# Substitutions in a nanobody against a Salinibacter ruber CRP-like protein

The target was a CRP-like cAMP-binding protein from Salinibacter ruber, possibly just one domain of it. The modelled site combined the end of a helix, a largely hydrophobic loop, and a strand with acidic residues nearby.

Target sequence: MTERLARYLVEQVPTVLDNPPTVLTVELDIPKSVLAAELGTVPETLSRALRTLQDKDLIRTEDADIVLTDVRGLRHLVDSA

Starting binder, a 124-residue nanobody: QVQLQESGGGLVQAGGSLRLSCATSTHIFDFRSVAWFRQAPGKEREFVAVLIIRIRYTDYANSVKNRFTISRDNAKNTVYLQMNSLKPEDTAVYYCAAARENPSSYDESEFDNWGQGTQVTVSS

Predicted starting complex, target first:
Amino acid sequence: MTERLARYLVEQVPTVLDNPPTVLTVELDIPKSVLAAELGTVPETLSRALRTLQDKDLIRTEDADIVLTDVRGLRHLVDSA
Amino acid sequence: QVQLQESGGGLVQAGGSLRLSCATSTHIFDFRSVAWFRQAPGKEREFVAVLIIRIRYTDYANSVKNRFTISRDNAKNTVYLQMNSLKPEDTAVYYCAAARENPSSYDESEFDNWGQGTQVTVSS
Repeated sequence: MTERLARYLVEQVPTVLDNPPTVLTVELDIPKSVLAAELGTVPETLSRALRTLQDKDLIRTEDADIVLTDVRGLRHLVDSA
Repeated sequence: QVQLQESGGGLVQAGGSLRLSCATSTHIFDFRSVAWFRQAPGKEREFVAVLIIRIRYTDYANSVKNRFTISRDNAKNTVYLQMNSLKPEDTAVYYCAAARENPSSYDESEFDNWGQGTQVTVSS
């Protein structure tokens, strides 16, 4: 799930923002219910995957908001899989 | 069949304000981005503003920065363009456009769904 979540998050960042490559802070504007449904998972499994990415300093969760704090790190994780 | 419908155009004096609306017939999360373009008589259609659906990101053409604001209401499946400090040069047909894939540029070819357009006329 963590890799699927990381890939999903990277895919939400438009290619136009990815050149030149920089460390970007990106706030998601998508309800967690939509996110869980699009990943084909349940809220508990999603929450564990979010915590895993947060423990790696790749994202931050603020109440209902998800913030990508290291887009390059997320992309590297996806590309290494 | 997806439909985009613009509204809120009209005649306004220079310095005035208008808010355009773009309603979608589908769920707004079916799109990755929604943008406004405009075309003045005898000119090419030009980019005005873009909103990315799944992230909190907006961008603007230099000519409208700090005067126009793009926003959305997810419950209404609607995107707005608030236009302040309007100038005669802003006179154009304004088009709402949407893309199902994240755009590589703000070129009009990146957008595959278009509204009919709404006329904005700014008198001096």

All structures and effects on binding described here were a computational model's plausible guesses, and none was measured. Numbering is sequential along each chain and follows no antibody scheme.

At the start, the binder's CDR2 lay across the target's Q12, P14, L17 and V26 and paired with its backbone at E27 and D29. CDR3 met the target's E11, P14 and V16, while CDR1 and framework R72 added further contacts. Each round made substitutions in the working design, meaning the best one so far.

1. I55R+Y57I, both in CDR2, was predicted to diminish binding. The binder's I55 had rested against the target's Q12, P14 and V26, and Y57 against its L17. Afterwards the nanobody could not be placed reliably. A charge in mostly hydrophobic surroundings may have been costly, as may the loss of the ring.

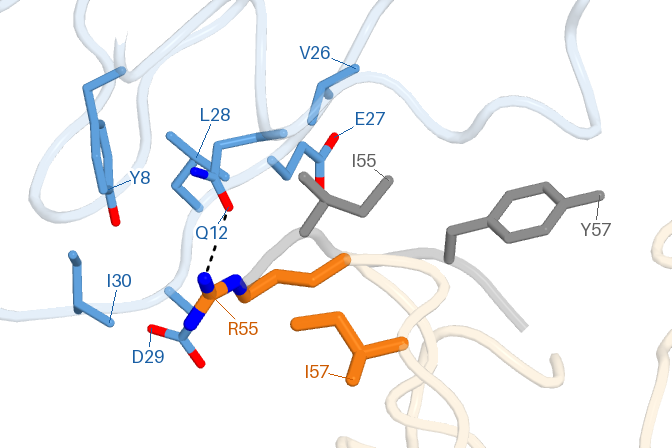
I55R+Y57I, with old side chains in gray, new ones in orange, and target residues including Q12, V26 and E27 in blue. These views use one predicted model apiece and draw its polar contacts as dashes; a bond that most other predictions lack is treated as absent in the text.

2. I55V was predicted to be neutral and was not kept. Valine, shorter by one carbon, still touched the target's Q12 and V26 but exchanged P14 for L24. CDR2's backbone pairing also slid along the target, with the binder's R54 moving from D29 to E27 and its R56 bonding to T25.

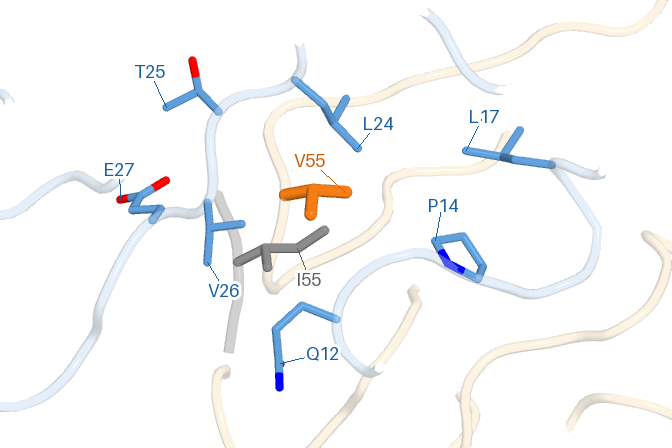
I55V among target residues Q12, P14, L24 and V26.

3. R32K, in CDR1, left predicted binding about the same, so the starting design remained. Lysine preserved both the positive charge and arginine's hydrogen bond to the target's Q12.

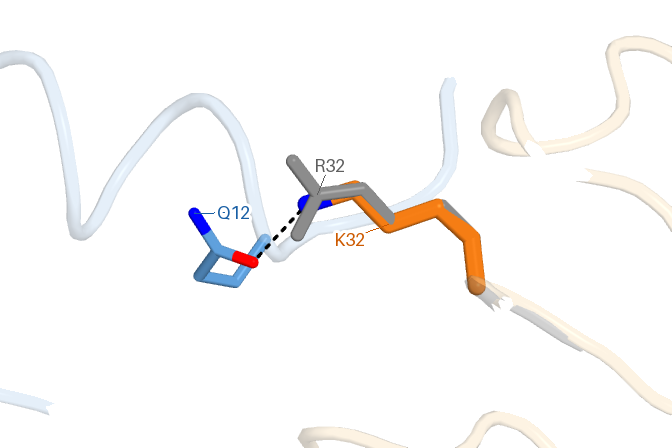
R32K beside the target's Q12.

4. I52F+P103I was predicted to boost binding greatly and became the working design. In CDR2, phenylalanine kept the contact with the target's P14 and also reached V16. In CDR3, isoleucine retained proline's backbone hydrogen bond to that same V16 and added side-chain packing. Fuller burial of this hydrophobic loop probably helped, though neither substitution could be credited alone. The binder also shifted into the backbone pairing seen in round 2, where it had brought no gain.

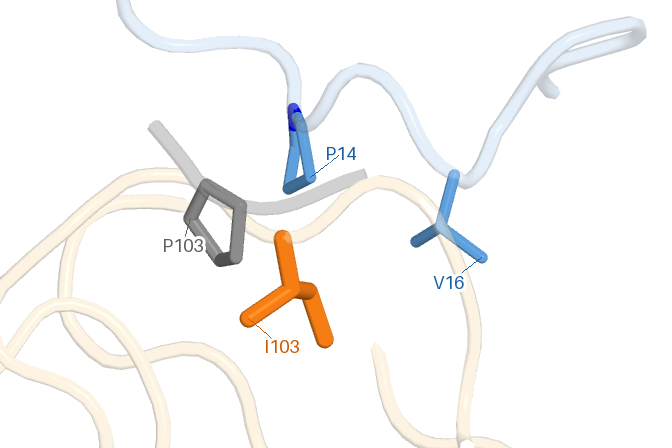
P103I with the target's P14 and V16.

5. Y106K, in CDR3, was predicted to be strongly deleterious. Tyrosine had lain against the target's V16, whereas lysine found no lasting partner, and the binder's N102 switched its hydrogen bonding from the target's T15 to E11. A flexible, charged side chain was probably a poor cover for valine.

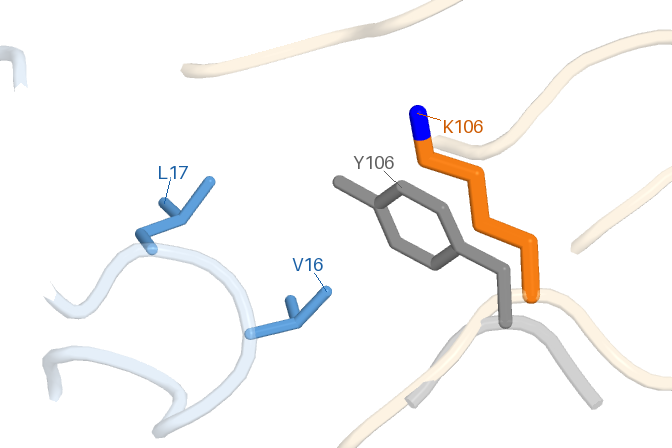
Y106K near the target's V16 and L17.

6. F52Y+I103L was predicted to diminish binding sharply. Tyrosine held on to the target's P14 but lost V16, while leucine still packed against V16 and gained backbone hydrogen bonding to T15. The new polar contacts did not rescue the design. Either the added hydroxyl or leucine's different branching may have spoiled the fit around the loop.

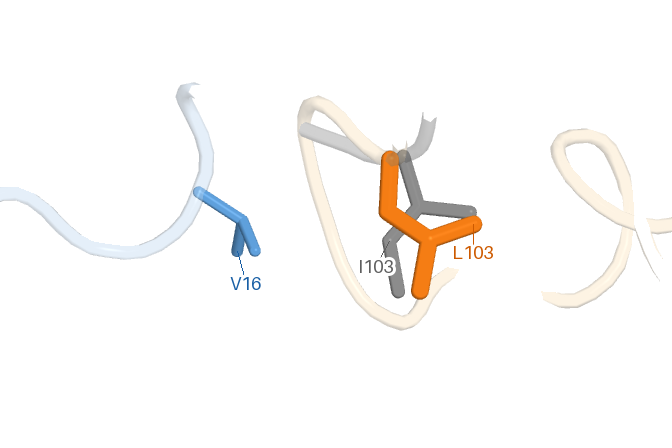
I103L next to the target's V16.

7. N102H, in CDR3, was predicted to be deleterious. Asparagine had hydrogen-bonded to both the backbone and side chain of the target's T15. Histidine stayed on the target's P14 but turned toward Q12 and the E11 backbone. Although the binder's I103 picked up a bond to T15, the rigid ring seemed to suit this loop less well than an amide.

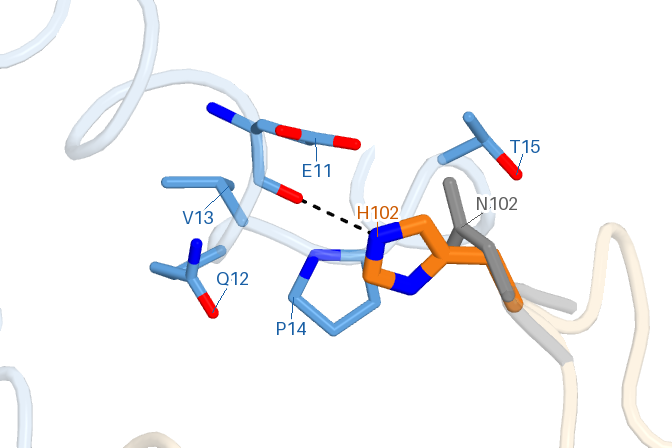
N102H alongside target residues E11 through T15.

8. R54G+Y106K was predicted to diminish binding greatly. Glycine preserved CDR2's backbone bond to the target's E27, but lysine only grazed V16, and the binder's N102 again lost its bonds to the target's T15. Because Y106K had been very costly alone, this round revealed little about glycine.

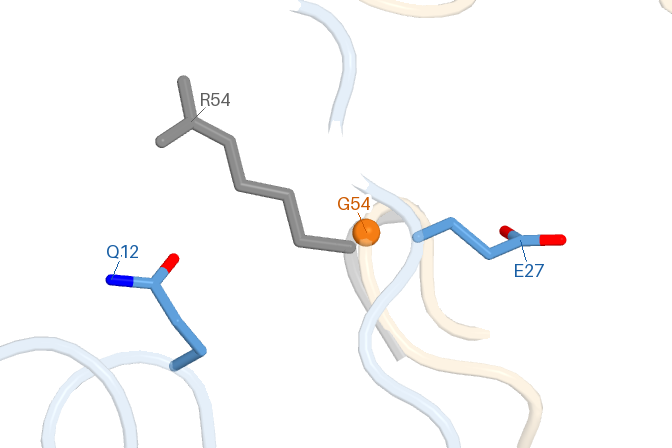
R54G with the target's Q12 and E27.

9. I55V, now in the presence of F52 and I103, was predicted to be beneficial and was carried forward. Valine kept isoleucine's contacts with the target's Q12, P14 and L24 and added V26, while the binder's N102 gained a bond to the target's V13 backbone. The same substitution had been neutral in round 2, suggesting that the smaller side chain paid off only once its surroundings had changed.

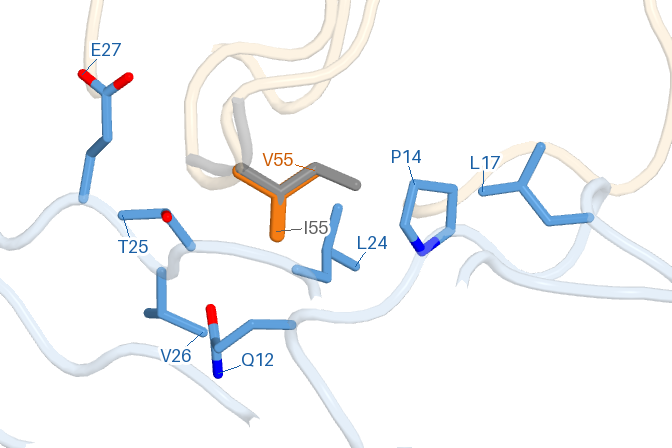
I55V amid the target's Q12, P14, L24 and V26.

10. For F52V+I103L, the predicted effect was strongly deleterious. Neither new side chain packed against the target's V16, although the backbone bond to it survived, and the binder's Y57 came away from the target's P21 and L24. Hydrophobic character was apparently insufficient without suitable reach and shape.

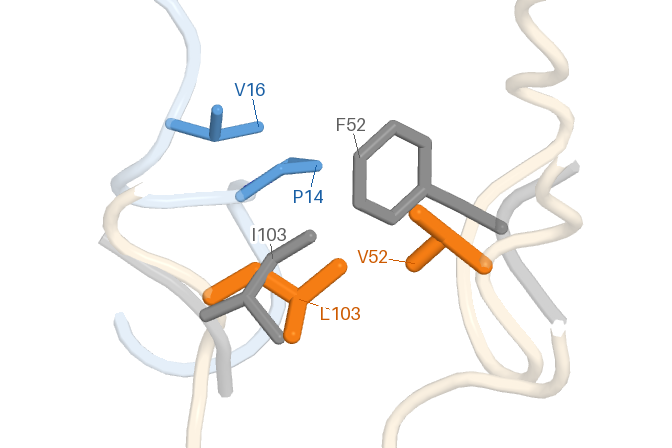
F52V+I103L around the target's P14 and V16.

11. F29K, in CDR1, was predicted to make little difference and was not adopted. Lysine lay against the target's D29, as phenylalanine had, and added a salt bridge to it. Surface ion pairs often yield little because both charges must give up some water, which may have applied here.

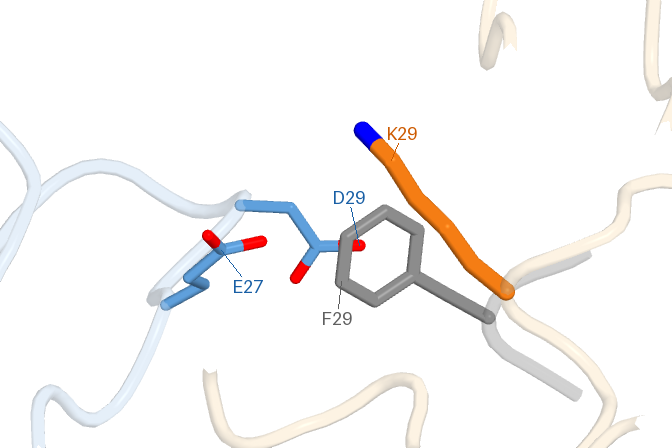
F29K near the target's E27 and D29.

12. F52M+Y57I was predicted to diminish binding markedly. Methionine still touched the target's P14 and V16 and added L17, while isoleucine kept tyrosine's partners, L17, P21 and L24. These contacts did not explain the drop. Nearby, however, the binder's V55 lost the target's Q12 and V26, and R56 lost its backbone bond to T25, so one or both rings may have helped to seat CDR2.

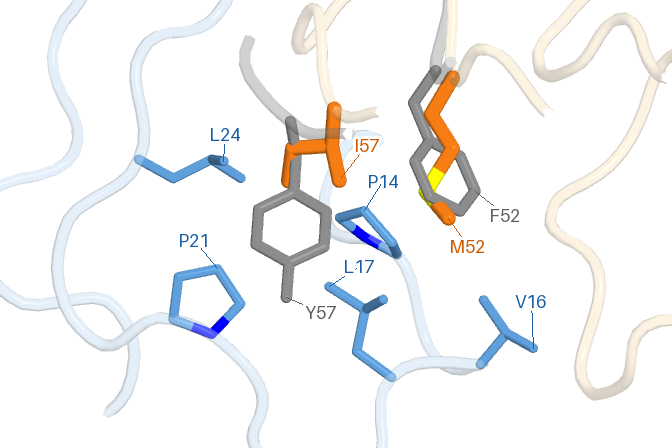
F52M+Y57I with target residues P14, V16, L17, P21 and L24.

13. I28L+N102Q was predicted to boost binding and joined the working design. Binder position 28, in CDR1, made no persistent target contact before or after. Glutamine gave up the bond to the side chain of the target's T15, kept those to the V13 and T15 backbone, and extended to the E11 backbone. The binder's I103 also bonded to T15, and its F29 spread onto the target's E27 and L28. The longer amide seemed the likelier cause, but an indirect effect of I28L could not be excluded.

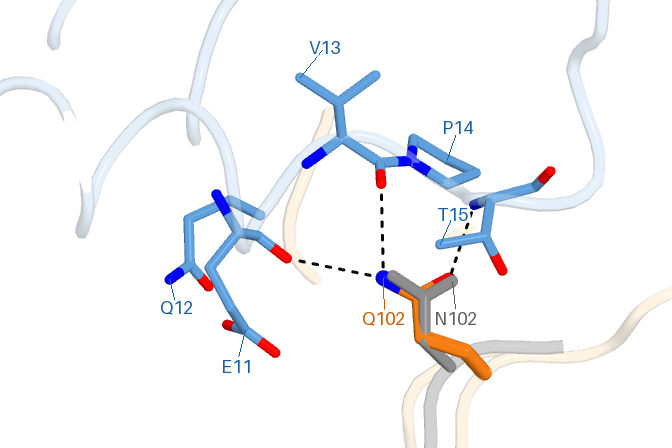
N102Q beside target residues E11 through T15.

14. F52R+V55F was predicted to be highly deleterious. The old residues had together covered the target's Q12, P14, V16, L24 and V26, and no dependable arrangement of the complex emerged with the new ones. Charge on the hydrophobic loop, crowding at position 55, or both could have been responsible.

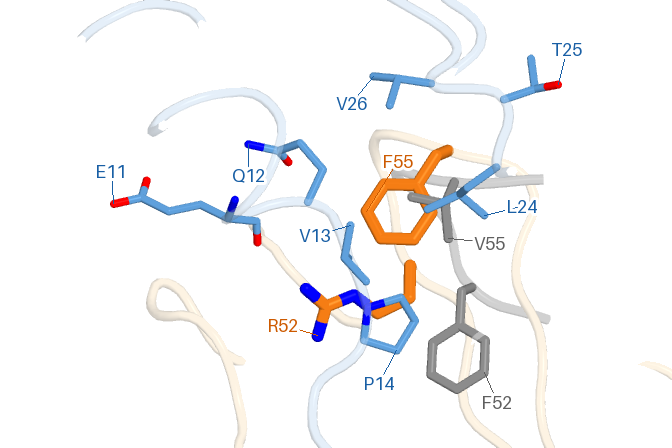
F52R+V55F with target residues including Q12, P14, L24 and V26.

15. R54L+Y57L was predicted to diminish binding substantially. The binder's L54 maintained the backbone bond to the target's E27. Its L57 kept the target's P21 and reached P14 but left L17 and L24, while Q102 in CDR3 lost its packing on the loop. Leucine probably could not span the patch that tyrosine had covered, though R54L may have contributed.

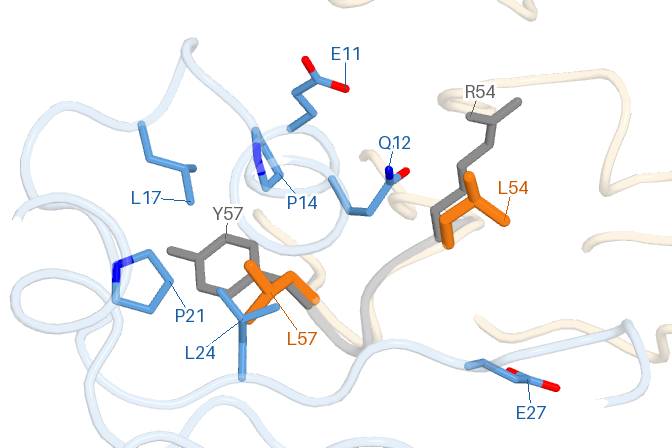
R54L+Y57L with the target's P14, L17, P21, L24 and E27.

16. V55I+Q102N, which restored two starting residues, was predicted to be deleterious. Isoleucine touched the same target residues as valine, so the contacts revealed no penalty there. Asparagine bonded to the target's T15 but not to E11 or V13, and the binder's I103 lost its bond to T15. This was consistent with a benefit from glutamine's reach, without isolating it.

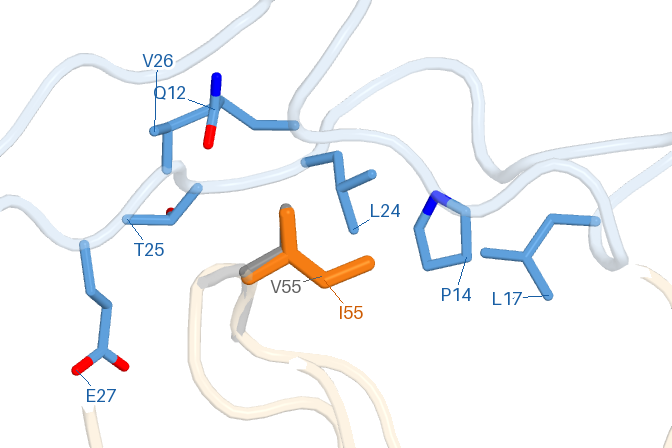
V55I among the target's Q12, P14, L24 and V26.

17. I53P+R56G, both in CDR2, was predicted to diminish binding severely. I53 had only brushed the target's E27, but R56 had paired with the T25 backbone and formed salt bridges to the target's E27 and D65. Neither replacement held a stable contact. Besides removing the charge, the pair may have disturbed the strand, since proline lacks a backbone hydrogen-bond donor and glycine is very flexible.

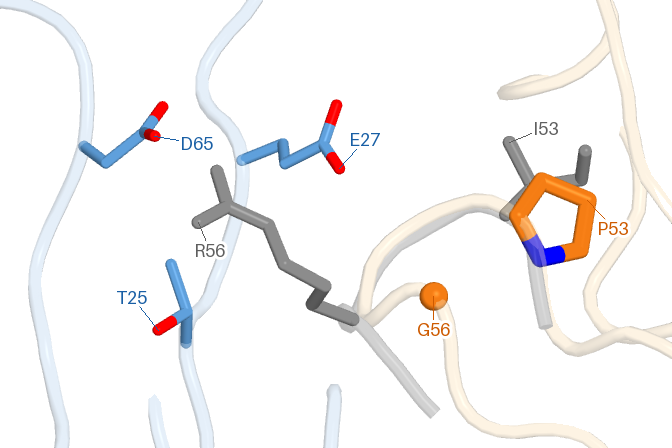
I53P+R56G near the target's T25, E27 and D65.

18. F29Y+Q102M was predicted to be deleterious. Tyrosine stayed against the target's L28 and D29 and hydrogen-bonded to its E27 backbone. Methionine packed against the target's Q12, P14 and T15 but made none of glutamine's hydrogen bonds. As the two are similar in length, the missing amide was a plausible cause, although F29Y was not tested separately.

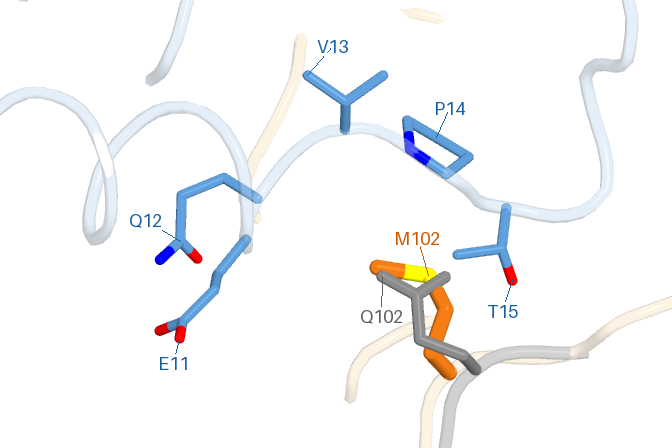
Q102M along target residues E11 through T15.

19. F29L+V55I was predicted to diminish binding greatly. Leucine merely skimmed the target's D29 and I30, where phenylalanine had covered E27 through D29, and isoleucine lost the target's L24 and V26. CDR2 slipped back to its original backbone pairing. The ring and the compact valine may together have favored the newer alignment.

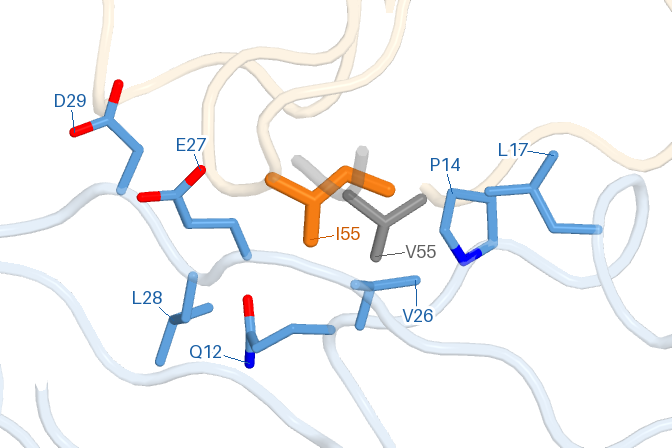
V55I with target residues including Q12, P14, V26 and E27.

The best design overall came from round 13. It carried I28L+I52F+I55V+N102Q+P103I and was predicted to bind far better than the starting nanobody, through a confidently modelled interface.

Final sequence: QVQLQESGGGLVQAGGSLRLSCATSTHLFDFRSVAWFRQAPGKEREFVAVLFIRVRYTDYANSVKNRFTISRDNAKNTVYLQMNSLKPEDTAVYYCAAAREQISSYDESEFDNWGQGTQVTVSS

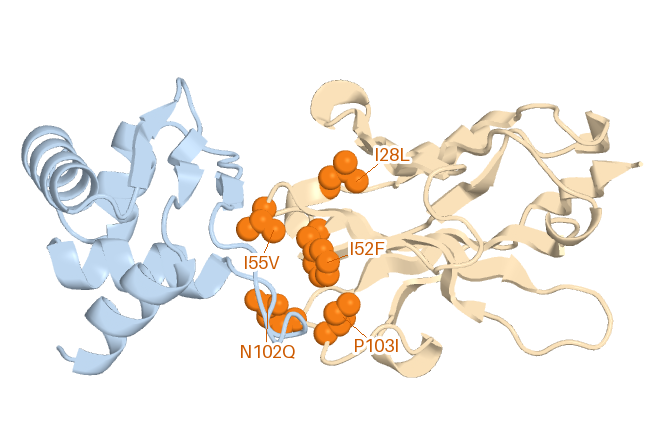
The whole final complex, with the target in pale blue, the binder in pale orange, and side chains that differ from the start as orange spheres.

Above all, the predictions favored close hydrophobic cover of the target's P14 and V16, supplied by the binder's F52, I103 and Y106. Lysine at 106 was costly alone, and every pair that replaced F52 fared much worse. Beside this cluster, position 102 did best with an amide able to hydrogen-bond to the target's backbone, with glutamine reaching E11, V13 and T15.

Along the target's strand, the predictions favored CDR2 backbone pairing with T25 and E27, a compact valine at 55, an arginine at 56 facing the target's E27 and D65, and a broad tyrosine at 57 over its L17, P21 and L24. CDR1 was more forgiving, tolerating lysine at 29 or 32. The modelled outcomes argued against charge on the hydrophobic patches, extra bulk at 55, aliphatic replacements for the rings at 52 and 57, and proline at 53 combined with glycine at 56, though most of these warnings rested on paired substitutions.